How does a small protein grip a surface where greasy side chains, charged groups and the backbone of a strand lie side by side? The first call for nonpolar cover, while the others need polar partners to replace any water they lose. That is the problem posed here to a 78-residue minibinder by its target, a DUF2093 domain-containing protein. Every structure and binding outcome below is predicted, and none is measured.

Target sequence: MNRFEGGGNRLAVIEYLDGDFRIVQTGSHVLCAVTGKTIPLDELRYWSVARQEAYVDAAASLEAERKAGDLPASVGL

Starting binder: SLKNKKNGYRLIIIRRKKKYGVSYDIIIERLKNGEYVIISTLYASFDYKTVSEEDKEGFKLMVSTLASFADEVIFIQQ

At the outset, the binder's third strand pairs with a target strand through backbone hydrogen bonds, binder Tyr43 to target Trp47 and binder Ser45 to target Arg45. The binder's helix covers target Tyr46, Ala58 and Leu62. Each candidate makes its changes in the parent, the best binder so far.

Problem. Going by predicted binding, would we regret ordering Ser40Tyr together with Gly58Arg?

Solution. Probably; predicted binding gets far worse. In the parent, third-strand Ser40 hydrogen-bonds to target Glu65, and helix residue Gly58 just grazes target Ala58. With both enlarged, no reliable complex emerges. Crowding is plausible, but we cannot say which change is responsible.

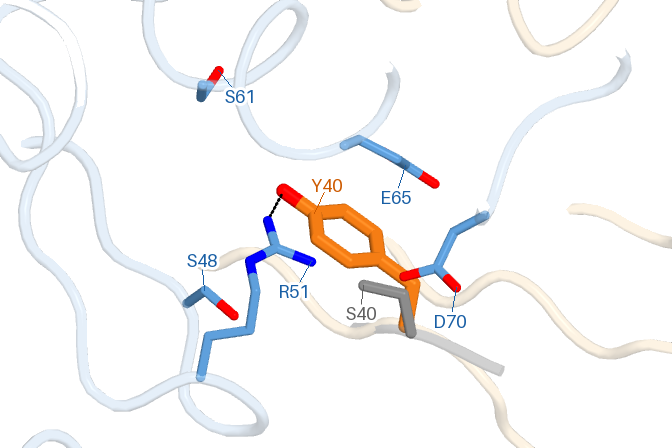
Ser40Tyr, with the old side chain in gray, the new in orange, and target Ser48, Arg51, Ser61, Glu65 and Asp70 in blue. In every panel, a dashed line is a polar contact in that particular model; only those that persist from model to model count as bonds in the text.

Problem. Would the Asp25Glu candidate be expected to bind less well than the parent?

Solution. No, it is predicted to bind better, and it becomes the parent. Neither acid at this second-strand position keeps a steady hold on the target. Elsewhere, binder Ser40 gains a hydrogen bond to target Asp70. That may help, though the contacts do not show how one extra methylene brings it about.

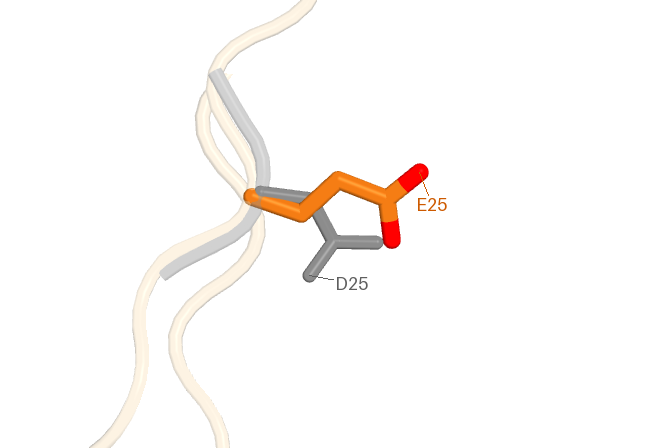
Asp25Glu, with no target residue near enough to draw.

Problem. Does Asp55Glu compromise predicted binding relative to the parent?

Solution. Yes, severely. Either acid at this helix position forms a salt bridge with target Arg45. With glutamate, however, the backbone of binder Thr50 loses its hydrogen bond to that arginine, and binder Met62 leaves target Leu62. The longer side chain seems to keep the charge pair at the expense of the surrounding fit.

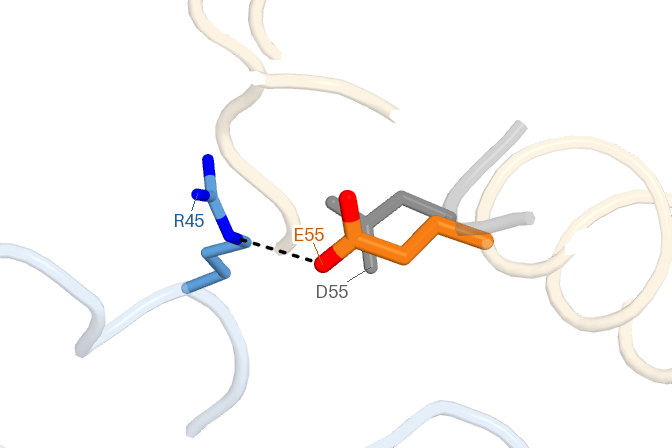
Asp55Glu beside target Arg45.

Problem. Is the Leu66Tyr candidate predicted to bind more strongly?

Solution. No, it appears to bind far more weakly. The helix leucine rests on target Leu62, and tyrosine also reaches target Glu65 and Leu71. Other contacts form too, but binder Ser40 parts from target Asp70. Perhaps the ring wedges the surfaces into a poorer arrangement: touching more need not mean fitting better.

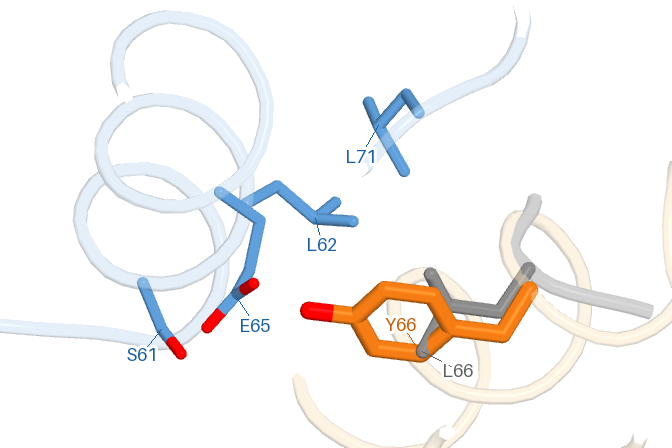
Leu66Tyr among target Ser61, Leu62, Glu65 and Leu71.

Problem. Is Ala44Lys an order the binding predictions would make us regret?

Solution. Probably; modelled binding falls sharply. Binder Ala44 lies between the two strand-pairing residues, against target Tyr46. With lysine, the binder finds no convincing placement, which suggests that this snug spot cannot house a long, charged side chain.

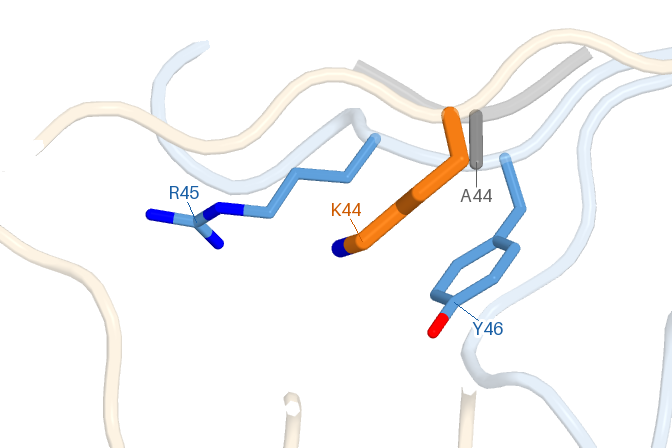
Ala44Lys beside target Arg45 and Tyr46.

Problem. Would we expect the Met62Gln candidate to bind less well than the parent?

Solution. Yes, far less well in the prediction. Binder Met62 extends from the helix onto target Ala58 and Leu62, whereas the glutamine version gives no dependable complex. The two side chains are similar in length, so the likely cost is burying a polar amide against hydrocarbon.

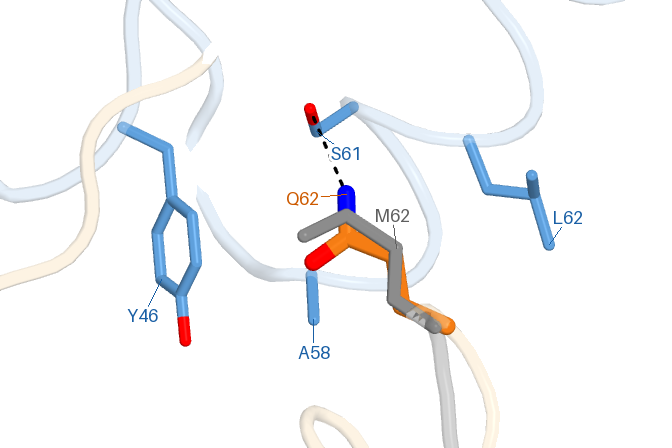
Met62Gln with target Tyr46, Ala58, Ser61 and Leu62.

Problem. Does Gly58Met compromise computed binding?

Solution. Yes, it does. Glycine only brushes target Ala58, and methionine adds equally faint touches on target Ala59 and Leu77. Binder Ser40 trades target Asp70 for Arg51, while binder Glu25 comes near the like-charged target Asp18. These shifts may outweigh a new contact between binder Leu61 and target Leu77.

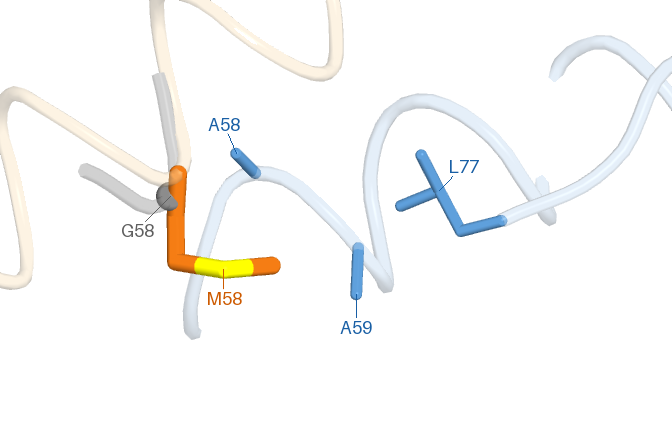
Gly58Met near target Ala58, Ala59 and Leu77.

Problem. Is the Tyr9Phe candidate predicted to hold the target more tightly?

Solution. No, its hold appears weaker. This first-strand ring lies on target Pro72, and without its hydroxyl it contacts both Pro72 and Leu71. Binder Arg30 gains a hydrogen bond to the backbone of target Asp70, but binder Ser40 loses that aspartate and binder Met62 loses target Leu62. The cost may therefore arise away from the ring.

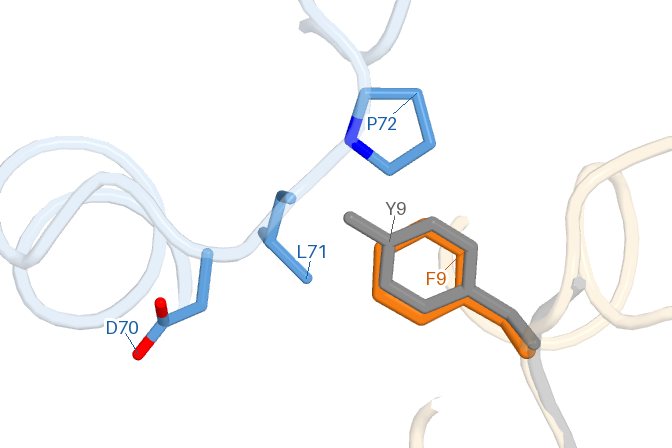
Tyr9Phe with target Asp70, Leu71 and Pro72.

Problem. As far as predicted binding goes, would we regret ordering Leu42Met?

Solution. No, predicted binding improves, and this candidate becomes the parent. The third-strand leucine leans on target Glu65; methionine keeps that contact and reaches target Ser61. Binder Met62 also settles onto target Tyr46. An unbranched, flexible side chain probably follows the target helix more closely.

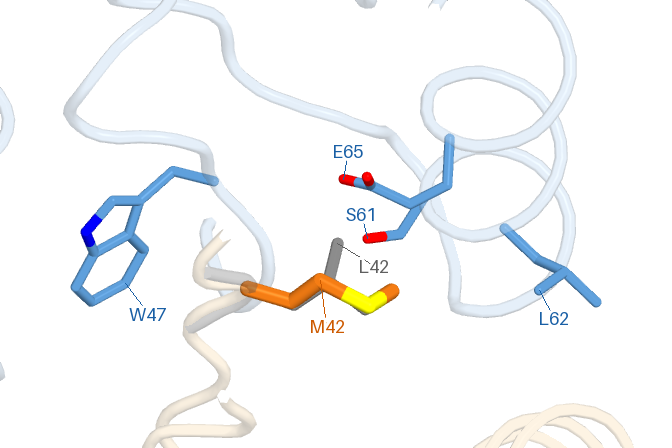
Leu42Met among target Trp47, Ser61, Leu62 and Glu65.

Problem. Would the Phe46Tyr candidate bind less well than the parent in the prediction?

Solution. Yes, less well. Both third-strand rings lie against target Arg45 and Tyr46, and the new tyrosine adds a hydrogen bond to the latter. Yet binder Phe59 and Met62 both lose touch with that target tyrosine. The polar bond seems poor payment for the lost nonpolar cover.

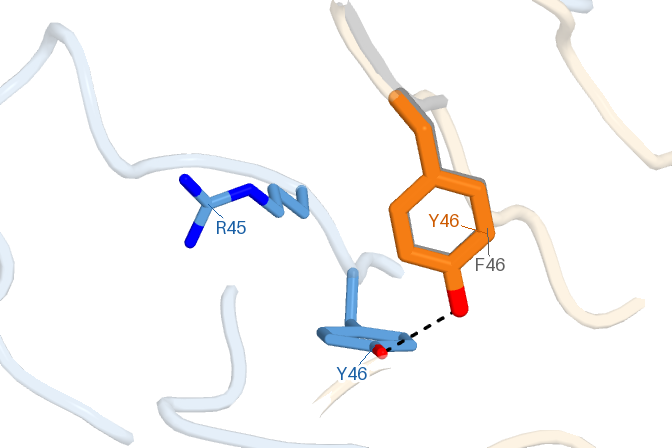
Binder Phe46Tyr beside target Arg45 and Tyr46.

Problem. Does Ala44Phe compromise modelled binding relative to the parent?

Solution. Yes, greatly. Phenylalanine meets target Tyr46 as alanine does, but binder Phe46, Phe59 and Met62 all lose that ring. Since both lysine and phenylalanine fare badly here, size is the likely common cause: alanine leaves its neighbours room to close in.

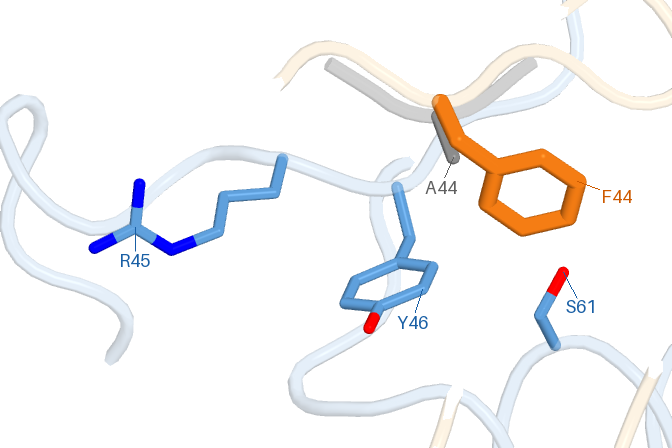
Ala44Phe with target Arg45, Tyr46 and Ser61.

Problem. Is the Met42Asn candidate predicted to bind more strongly?

Solution. No, it appears much weaker. Asparagine exchanges methionine's packing against target Ser61 and Glu65 for a hydrogen bond to that glutamate. Binder Ser40 loses target Asp70, and binder Met62 loses target Tyr46. Taken with leucine's showing, this suggests that the position rewards nonpolar reach.

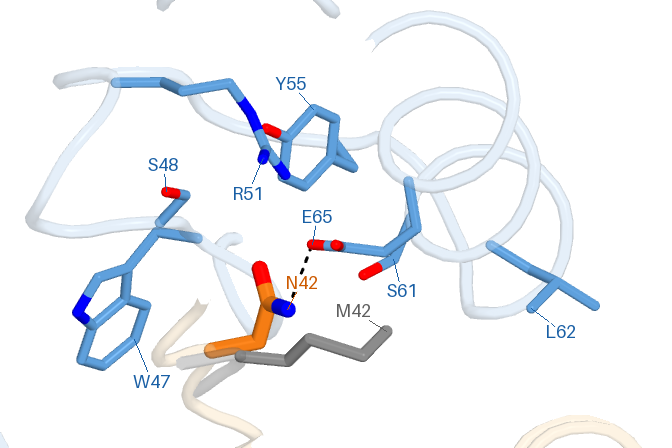
Met42Asn amid target residues including Trp47, Ser61, Leu62 and Glu65.

Problem. Would the binding predictions give us cause to regret ordering Ser45Pro?

Solution. Probably; computed binding is far worse. Binder Ser45 bonds backbone to backbone with target Arg45 and rests against target Trp47. With proline, no trustworthy arrangement is found. Proline lacks a backbone amide hydrogen and restricts the chain's shape, so it likely disrupts the strand pairing.

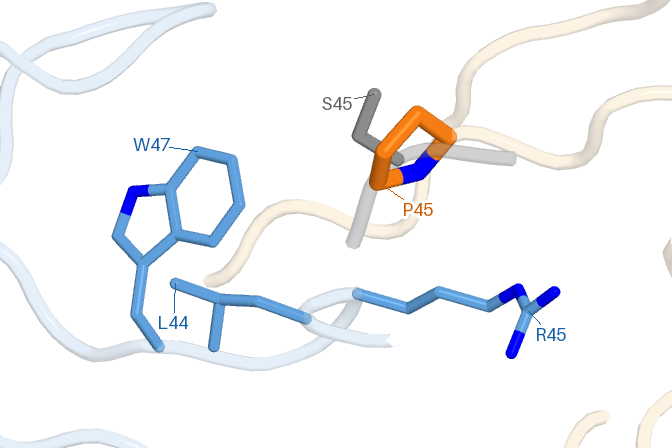
Ser45Pro beside target Leu44, Arg45 and Trp47.

Problem. Would the Ser23Glu candidate be expected to bind less well than the parent?

Solution. Yes, by a wide predicted margin. The second-strand serine scarcely reaches target Gly19, while glutamate presses on it and hydrogen-bonds to its backbone. Meanwhile, binder Ser40 and Met62 release target Asp70 and Tyr46, respectively. The new attachment may draw the binder out of a better seat.

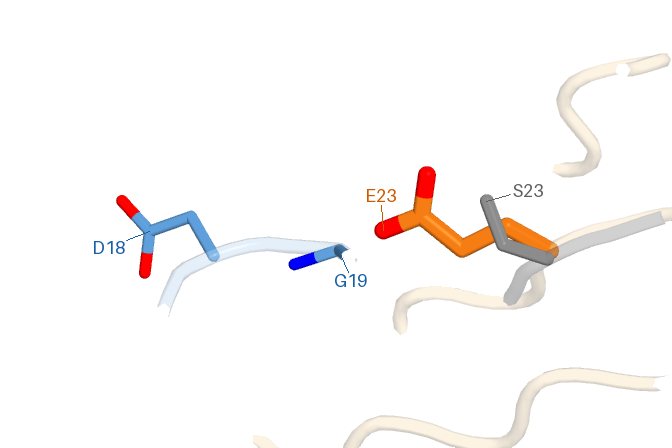
Ser23Glu near target Asp18 and Gly19.

Problem. Does Ser45Gln compromise predicted binding?

Solution. No, it roughly matches the parent, which is retained. Glutamine preserves the backbone bond to target Arg45 and the contact with target Trp47, adding a hydrogen bond to the backbone of target Leu44 for no clear gain. Set beside proline, it suggests that the backbone matters most here.

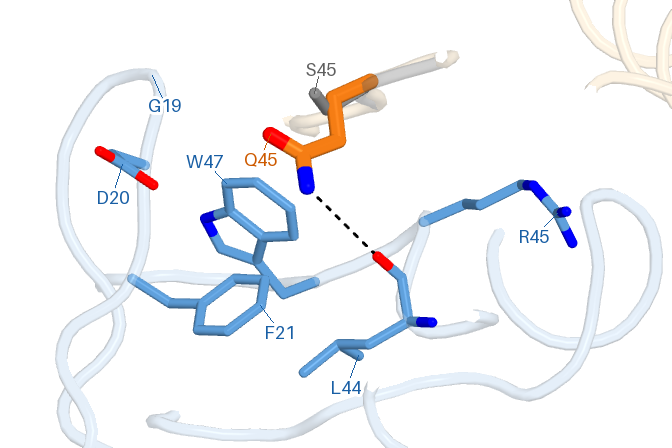
Ser45Gln with target residues including Leu44, Arg45 and Trp47.

Problem. Is the candidate combining Thr41Ile and Thr65Ile predicted to bind more strongly?

Solution. Yes, it appears to, and both changes are kept. On the third strand, binder Thr41 skims target Ser48, while isoleucine has no lasting contact. On the helix, either residue at position 65 meets target Leu62, a natural partner for the greasier isoleucine. That is a tempting explanation, but neither change is tested alone.

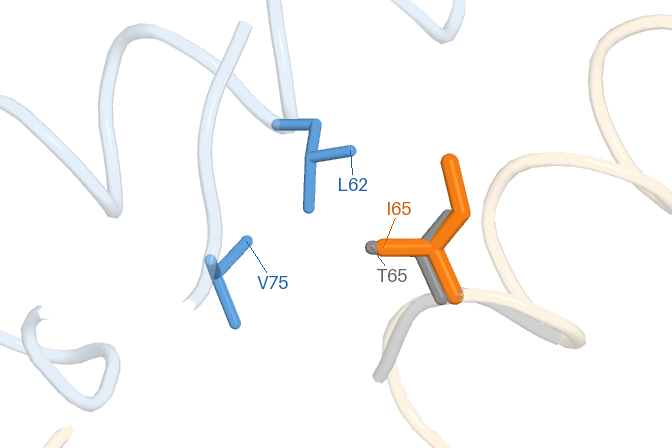
Thr65Ile beside target Leu62 and Val75.

Problem. Judging by predicted binding, is Glu57Lys something we would regret ordering?

Solution. Not really; predicted binding is about unchanged, and the parent stays. Neither side chain at this helix position steadily engages the target, which may be why reversing the charge matters little. Binder Tyr9 slips off target Leu71 without evident cost.

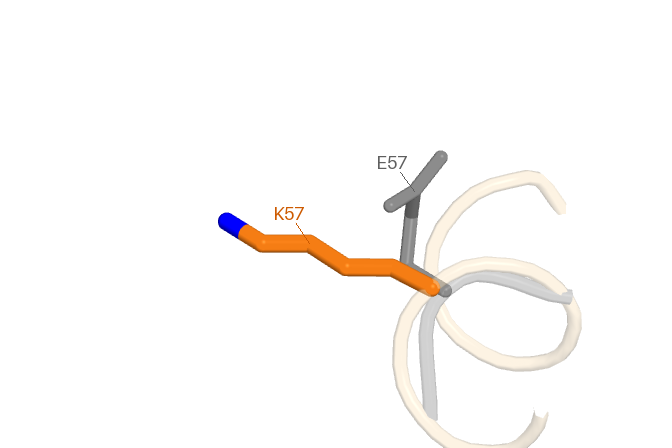
Glu57Lys, with no target residue close enough to show.

The best design overall carries Asp25Glu, Thr41Ile, Leu42Met and Thr65Ile, and is predicted to bind far better than the starting binder.

Final binder: SLKNKKNGYRLIIIRRKKKYGVSYEIIIERLKNGEYVIISIMYASFDYKTVSEEDKEGFKLMVSILASFADEVIFIQQ

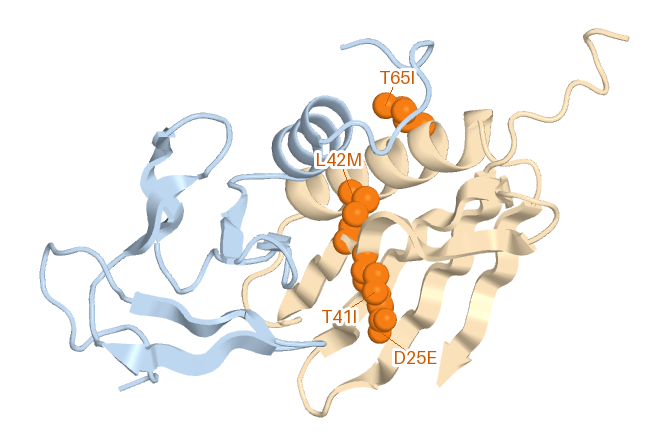
The final complex, with the target in pale blue, the binder in pale orange, and side chains that differ from the start as orange spheres.

What, then, does this target want? The predictions favor an intact strand pairing, with binder Tyr43 and Ser45 offering their backbones to target Trp47 and Arg45. Binder position 45 accepts serine or glutamine, while position 44 does best with little alanine, letting binder Phe46, Phe59 and Met62 gather around target Tyr46.

Along the target helix, they favor nonpolar side chains: methionine at binder positions 42 and 62, and leucine at 66. Binder Ile65 joins them, though its support is shared with Ile41, and binder Tyr9 and Phe69 cover target Leu71 and Pro72. Among polar contacts, they favor the binder's short Asp55 at target Arg45 and its Ser40 linking target Glu65 and Asp70, with binder Glu25 apparently helping indirectly.

They disfavor proline in the paired strand, bulk at binder positions 44, 58 and 66, and polar amides in place of the methionines. Above all, they caution against gaining a hydrogen bond at the price of the packing around target Tyr46 or the link to target Asp70.